# A nanobody against a Streptomyces pyrroline-5-carboxylate reductase family protein

The starting design is a nanobody that meets its target through CDR3. The target is a pyrroline-5-carboxylate reductase family protein from an unclassified Streptomyces, possibly a single domain of it.

Target sequence: MGVIALFGAGEMGEALLAGLVRSGHEPAGILVVEPRAEHAQRLREEYGITTAPARKAAEPAETVLIVVRPQDVPGLLAAIAPHLRPDCLLVSGRPASRRD

Starting nanobody: QVQLQESGGGLVQAGDSLRLSCTTSGSTFSINTMGWFRQAPGEEREFGASITSDGSTYYADSVKGRFTISRDNAKNTVYLQMNSLKAEDTAVYYCAAARFRVIGIEELYPYWGQGTQVTVSS

The two are predicted to dock like this:
């Protein structure tokens, strides 16, 4: 079970985070990217996860979960792509169950 | 730069099969994931199927069991075999590619073809 980087901690992102923790993922292996400082602090306190800047979350990640708004995805990918591990898996939301 | 060209679209009847092809050219060495998306008139573009360089495949529920994605790395070509076609499969089909292993929405794919029309008449 490698490092998971979660980009986007809005309503859907936080639900995914809660599910990961409840399923037994180590909180120390979950890096959350949340630029709003007070929100980031609440997530750390509530879930025991680490928050990090985008690059620092991306570098160690074996899996990147992308739950930002669709319009923000291209900019995010441009910023983190040079730092991703070559075997990293990029996942947006829940594949195969998505509705537009 | 990577260029993608779809082919194989056309007009068919419900129940028919059709095979789409997508050939990549340019700097293809770094491509990991190839995928097919489709856009029906008046709808947003939706994921259909994808295949990673290790041969793993992923399908949207609406096409699972009817569509098969495959690739021929020697020809830099990905195929979409579409069986048991239905009127609701009518769409422009787009080939897409990404450098990373990706699952999900179109924003994860930086490279796109121009699209090929598939029309399924009832």
């Amino acid at each position: 079970m490698g490092v998971i980087a979660l980009f986007g901690a809005g309503e859907m992102g936080e639900a995914l985070l809660a599910g990961l923790v409840r399923s037994g993922h180590e909180p120390a292996g979950i890096l959350v990217v949340e630029p709003r400082a007070e929100h980031a602090q609440r997530l750390r306190e509530e879930y025991g996860i680490t928050t990090a800047p985008a690059r620092k979350a991306a570098e160690p990640a074996e899996t990147v979960l992308i739950v930002v708004r669709p319009q923000d995805v291209p900019g995010l990918l441009a910023a983190i792509a040079p730092h991703l591990r070559p075997d990293c898996l990029l996942v947006s939301g829940r594949p195969a169950s998505r509705r537009d | 730069q990577v260029q993608l060209q779809e082919s194989g679209g056309g007009l068919v009847q419900a129940g028919d099969s059709l095979r789409l092809s997508c050939t990549t050219s340019g700097s293809t060495f770094s491509i990991n994931t190839m995928g097919w998306f489709r856009q029906a008139p008046g709808e947003e573009r939706e994921f259909g199927a994808s295949i990673t360089s290790d041969g793993s495949t992923y399908y949207a529920d609406s096409v699972k069991g009817r569509f098969t994605i495959s690739r021929d790395n020697a020809k830099n070509t990905v195929y979409l075999q579409m069986n048991s076609l239905k009127a609701e499969d009518t769409a422009v089909y787009y080939c897409a590619a990404a450098r990373f292993r990706v699952i999900g929405i179109e924003e994860l794919y930086p490279y796109w073809g121009q699209g090929t029309q598939v029309t399924v008449s009832s």

Residues are numbered sequentially along each chain, not by an antibody scheme. Every structure here is predicted, and every verdict on binding is computed from those structures rather than measured.

CDR3 lies along a target strand. The binder's Arg101 and Ile103 form backbone hydrogen bonds with the target's Leu90 and Ser92, and both rest against its Leu89. The binder's Phe100, Glu107 and Leu108 reach a neighbouring helical stretch, from the target's Pro70 to Ala81. Each candidate is built from the incumbent, the best design so far, and compared with it.

## Ile103Phe + Gly104Leu

This pair is predicted to weaken binding greatly. The binder's Ile103 lies against the target's Leu89, while Gly104 only grazes the target's Ser92. With both enlarged, no reliable pose emerges. Crowding beside the strand is plausible, but neither mutation can be singled out.

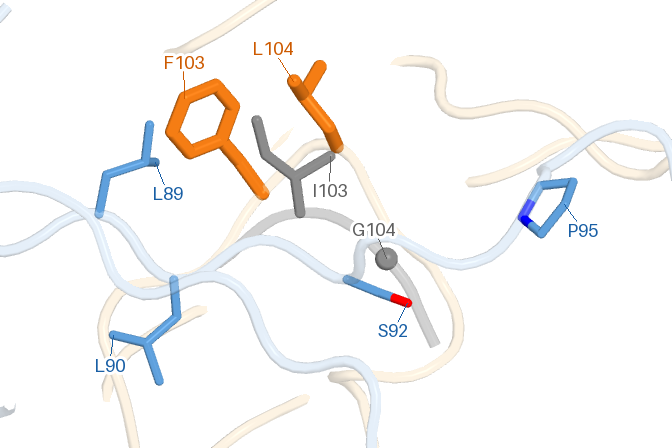
Ile103Phe + Gly104Leu near the target's Leu89, Leu90 and Ser92, with old side chains gray, new ones orange and target residues blue. Dashes in these pictures mark polar contacts in a single prediction; the text goes by what most predictions agree on, which may be fewer bonds.

## Ile105Leu + Leu108Gln

The candidate underperforms badly in silico. Both original side chains touch the target's Ser92, and Leu108 also reaches its Leu77. A polar glutamine may suit that greasy neighbour poorly, though the uncertain placement leaves the cause open.

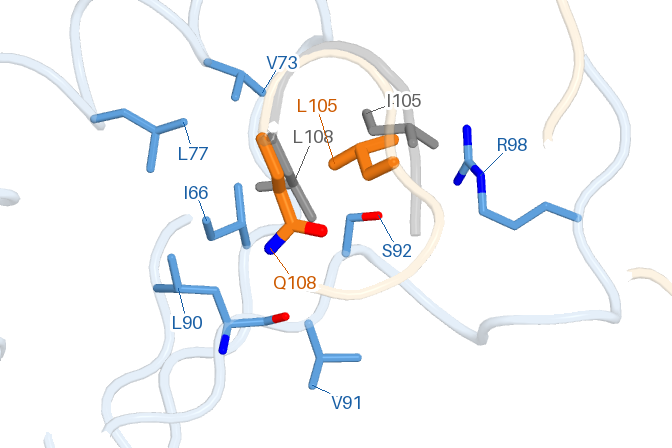
Ile105Leu + Leu108Gln laid onto the earlier pose, near the target's Leu77, Leu90 and Ser92.

## Arg99Pro + Gly104Val

A large destabilization of the complex is predicted. The binder's Arg99 and Gly104 only brush the target, at Ala81 and Ser92, yet the candidate finds no convincing position. Proline and valine both restrict the backbone, so the loop's shape may suffer.

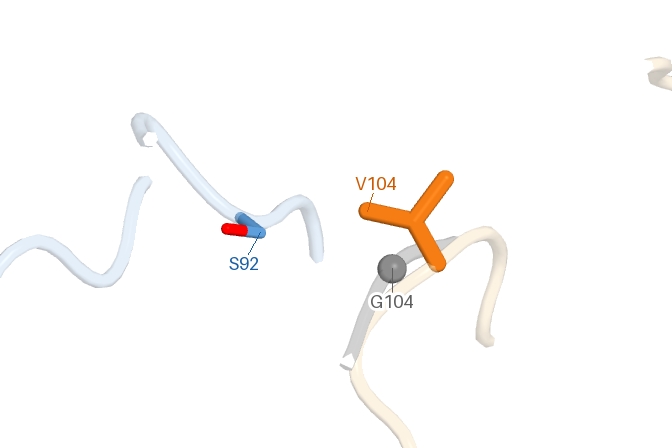
Gly104Val beside the target's Ser92.

## Tyr59Asp + Phe100Val + Arg101Gln

These mutations are predicted to weaken binding sharply, and docking becomes uncertain. Tyr59, in CDR2, has no steady contact to lose. Phe100, however, covers the target's Ala81, Leu84 and Leu90, and Arg101 hydrogen-bonds to the backbone of its Asp87. Shortening both may remove too much support.

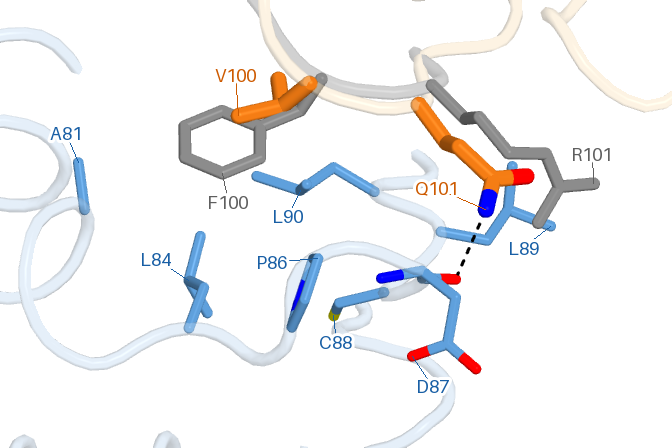
Phe100Val and Arg101Gln near the target's Ala81, Leu84, Asp87 and Leu90.

## Ile103Arg + Glu107Arg

The double arginine candidate heavily underperforms in silico, with no dependable pose. Ile103 contacts the target's Leu89, and Glu107 its Pro70 and Val73. Long cationic side chains may fit poorly here, especially with the target's arginine-rich tail nearby.

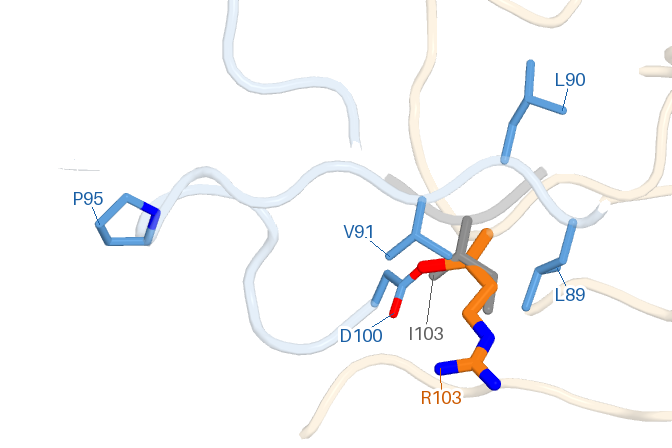
Ile103Arg near the target's Leu89, Leu90 and Val91.

## Val102Gln

This mutation alone is predicted to destabilize the complex severely. The binder's Val102 sits against the target's Leu90, between the residues that pair with the strand. Glutamine yields no credible pose, suggesting a need for a compact, nonpolar side chain.

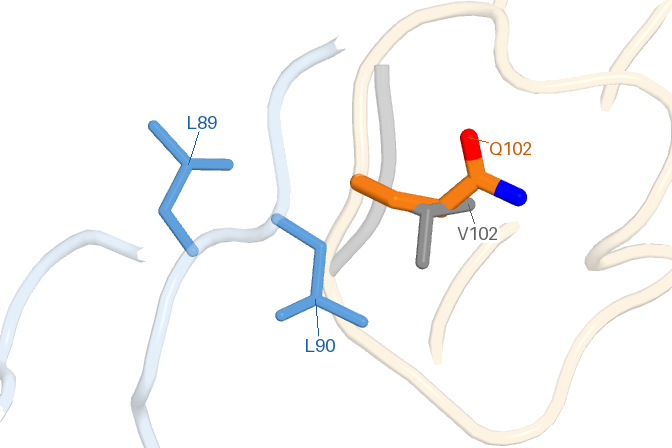
Val102Gln beside the target's Leu89 and Leu90.

## Phe100Leu

Leucine outperforms phenylalanine in silico, and the candidate becomes the incumbent. It touches the same target residues, Ala81, Leu84 and Leu90, so contacts alone do not explain the gain. A smaller, more flexible hydrophobe may settle more easily between helix and strand.

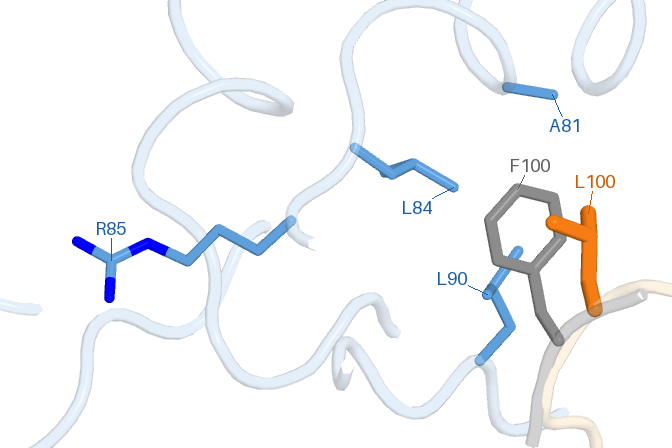
Phe100Leu among the target's Ala81, Leu84 and Leu90.

## Ile103Asn + Ile105Gln + Leu108Met

Together these are predicted to strengthen binding, and all are carried forward. Asn103 gives up contact with the target's Leu89 but keeps the backbone pairing. Gln105 trades contact with the target's Ser92 for a hydrogen bond to its Pro95 backbone. Met108 moves from the target's Leu77 to Leu90, Val91 and Ser92. The new hydrogen bond or strand contacts could account for the gain, but no mutation is isolated.

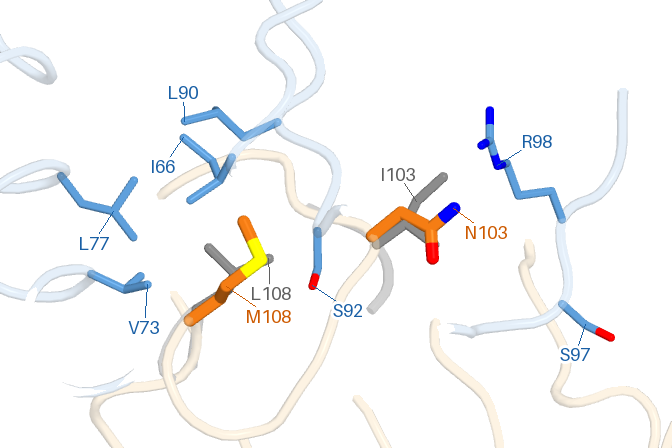
Leu108Met and Ile103Asn near the target's Leu77, Leu90 and Ser92.

## Thr28Ile + Thr52Phe + Asn103Ile

Predicted binding is essentially unchanged, so the incumbent stays. Ile28, in CDR1, makes no steady contact, while Phe52, in CDR2, and Ile103 both meet the target's Leu89. Elsewhere, Leu100 gains the target's Leu84, Met108 gains Ile66, and Gln105 forms a backbone hydrogen bond to Ser92. These additions bring no net benefit.

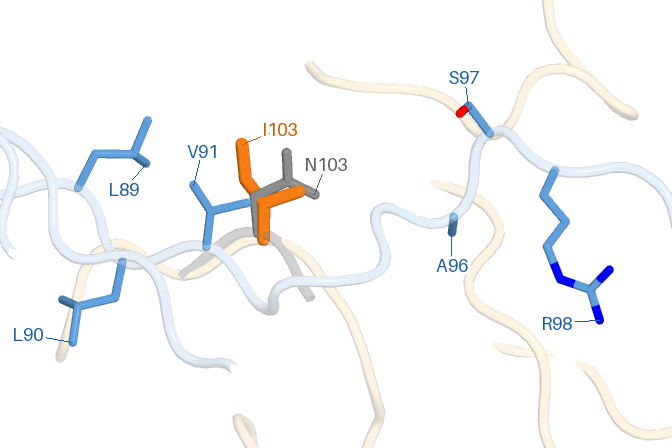
Asn103Ile near the target's Leu89, Leu90 and Val91.

## Val102Ile + Gly104Asp + Glu107Tyr

This combination falls far short of the incumbent in silico and cannot be placed reliably. Val102 and Gly104 touch the strand only lightly in the incumbent, whereas Glu107 forms a salt bridge with the target's Arg94. Tyrosine cannot supply that charge, and added bulk at the other positions may also hurt.

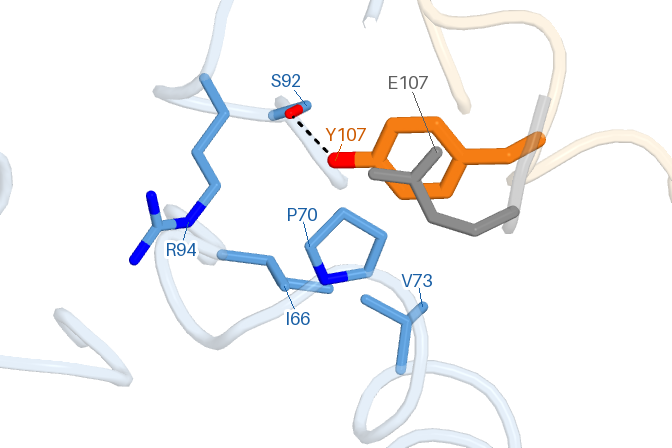
Glu107Tyr near the target's Pro70, Val73 and Arg94.

## Thr52Phe

On its own, Thr52Phe performs on a par with the incumbent in silico and is not kept. The ring reaches the target's Leu89, where threonine had no steady contact, and Leu100 and Met108 again pick up the target's Leu84 and Ile66. Extra covering from CDR2 appears tolerated but unnecessary.

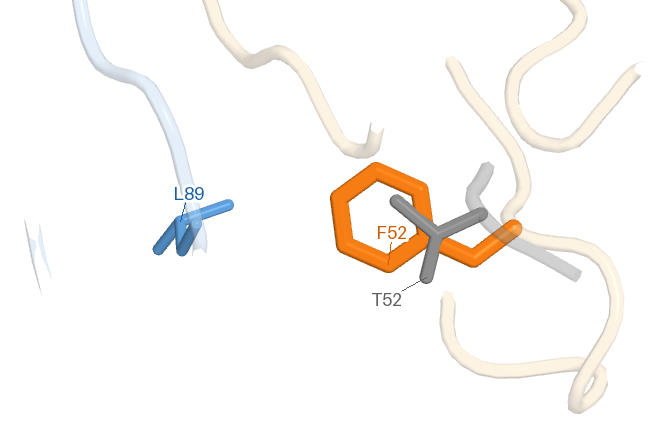
Thr52Phe beside the target's Leu89.

## Glu107Ala

A steep loss of binding is predicted. Alanine still touches the target's Val73 but loses Pro70 and the salt bridge to Arg94. New contacts, from the binder's Tyr58 to the target's Arg98 and from Gln105 to Ser92, do not compensate. Glutamate's reach, charge or both evidently matter.

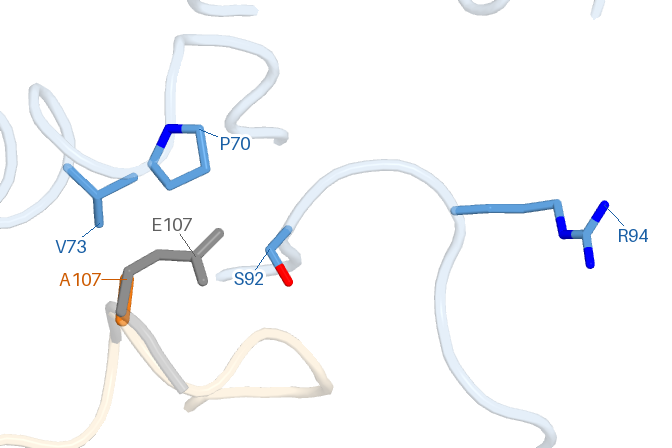
Glu107Ala near the target's Pro70, Val73 and Arg94.

## Gly104Thr

Threonine here is predicted to destabilize the complex greatly, leaving no trustworthy pose. Glycine scarcely contacts the target's Ser92, so its value probably lies in its small size or backbone freedom. That fits the earlier candidates carrying leucine, valine or aspartate here.

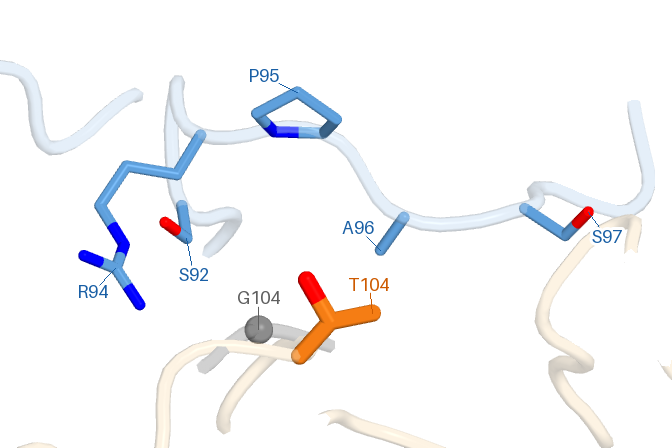
Gly104Thr laid onto the earlier pose, near the target's Ser92, Arg94 and Pro95.

## Asn103Ile + Met108Val

The pair is predicted to stabilize the complex and gives a new incumbent. Ile103 regains the target's Leu89, Val108 leaves the strand for the target's Leu77, and Val102 settles against its Leu90. Restoring isoleucine brought no gain in an earlier combination, which hints at a role for valine, though the two may act together.

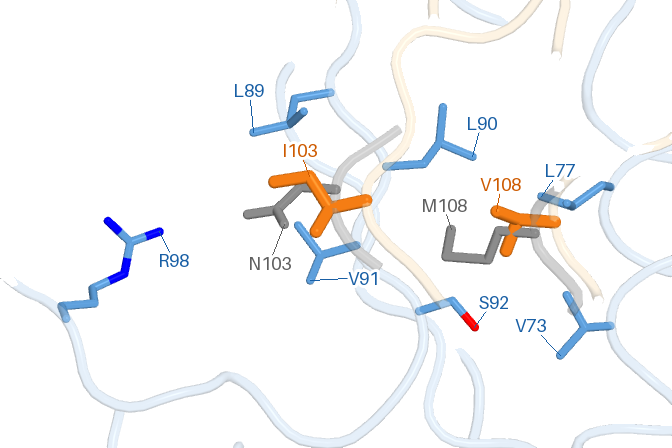
Asn103Ile + Met108Val near the target's Leu77, Leu89 and Leu90.

## Leu100Ile + Ile103Leu + Glu107Pro

This candidate underperforms by a wide margin in silico, and its position is unresolved. The isomer swaps alter branching where Leu100 meets the target's Leu77 and Ala81 and where Ile103 meets Leu89. Proline removes the glutamate lying against the target's Pro70 and Val73, a plausible cause given the alanine result.

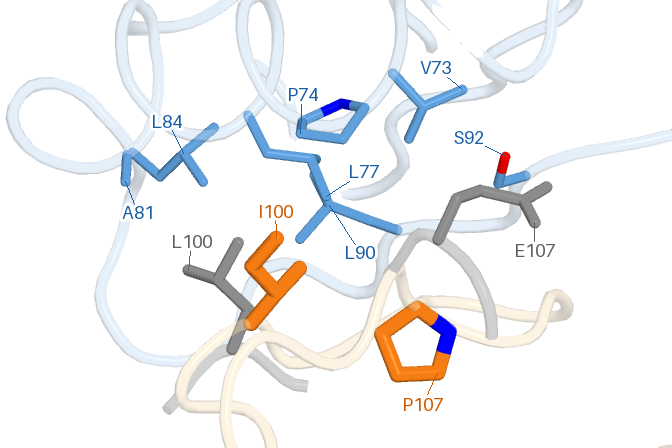
Leu100Ile and Glu107Pro laid onto the earlier pose, near the target's Val73, Leu77 and Ala81.

## Ile103Asp

Aspartate is predicted to weaken binding substantially. The backbone pairing survives, but contact with the target's Leu89 goes, and Val102 and Val108 lose the target's Leu90 and Leu77. The binder's Phe47 and Gln105 instead touch the target's Ala96. Since the similarly sized asparagine appeared in an improved design, charge is the likelier problem.

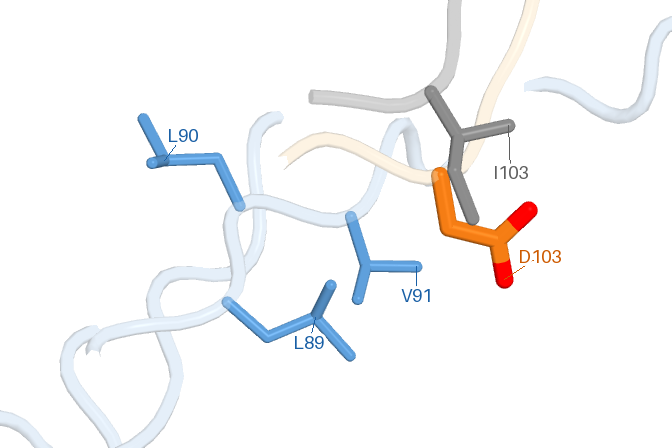
Ile103Asp beside the target's Leu89, Leu90 and Val91.

## Leu100Phe + Val108Ile

These larger hydrophobes underperform in silico. Both leave the target's Leu77 as the pose shifts: Phe100 contacts Ala81, Leu84, Pro86 and Leu90, and Ile108 contacts Leu90, Val91 and Ser92. The result agrees with the earlier preference for leucine at 100, although Ile108 may contribute.

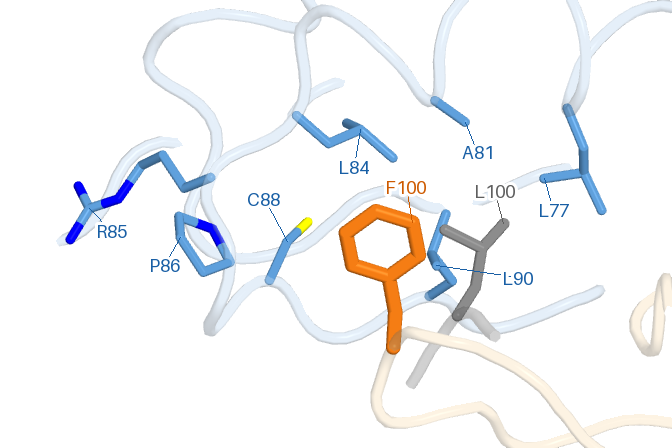
Leu100Phe near the target's Leu77, Ala81, Leu84 and Leu90.

## Leu100Arg

Arginine is predicted to destabilize the complex markedly. It hydrogen-bonds to the backbone of the target's Ala81 and Arg85 and touches Leu84 and Leu90, but leaves Leu77. Arg101 loses its bond to the target's Asp87, and Val108 exchanges Leu77 for Ser92. The new polar contacts apparently cannot repay this disruption.

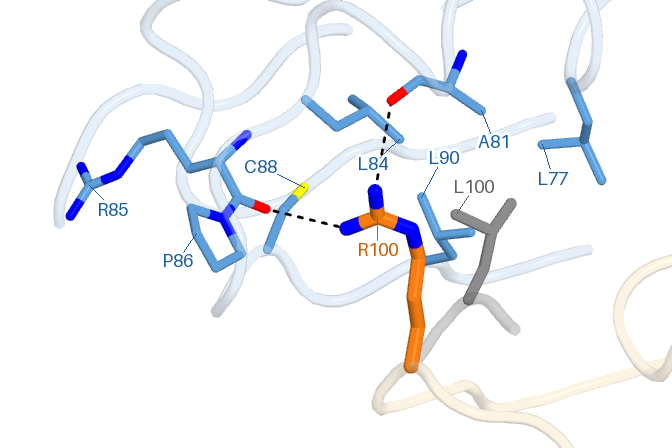
Leu100Arg near the target's Leu77, Ala81, Leu84 and Arg85.

## The final design

The best design overall is the incumbent produced by Asn103Ile + Met108Val. It differs from the start by Phe100Leu + Ile105Gln + Leu108Val and far outperforms it in silico, with a confidently predicted interface.

Final nanobody: QVQLQESGGGLVQAGDSLRLSCTTSGSTFSINTMGWFRQAPGEEREFGASITSDGSTYYADSVKGRFTISRDNAKNTVYLQMNSLKAEDTAVYYCAAARLRVIGQEEVYPYWGQGTQVTVSS

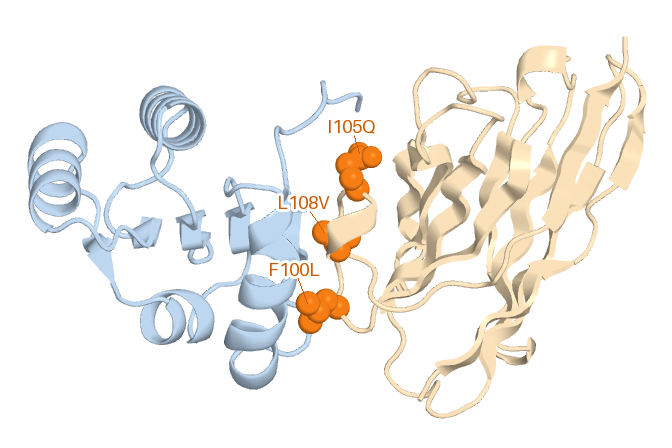
The final complex, with the target pale blue, the binder pale orange and side chains that differ from the start as orange spheres.

## What this target wants from a binder

The predictions favor a CDR3 whose residues 101 and 103 pair with the backbone of the target's Leu90 and Ser92. Arg101 also bonds to the target's Asp87 backbone, though it is never varied alone. Modest hydrophobes surround this pairing: Leu100 against the target's Leu77 and Ala81, Val102 against Leu90, Ile103 against Leu89 and Val108 against Leu77.

They also favor glycine at 104 and glutamate at 107, which lies against the target's Pro70 and Val73 and, in an intermediate design, pairs with Arg94. Gln105 is retained, but its own contribution is unresolved.

The modelled results argue against phenylalanine or arginine at 100, glutamine at 102, charge at 103, a side chain at 104 and removal of Glu107. The framework's Lys64 remains near the target's Arg99, a possible repulsion that goes untested. Throughout, a close fit along strand and helix appears to count for more than added contacts.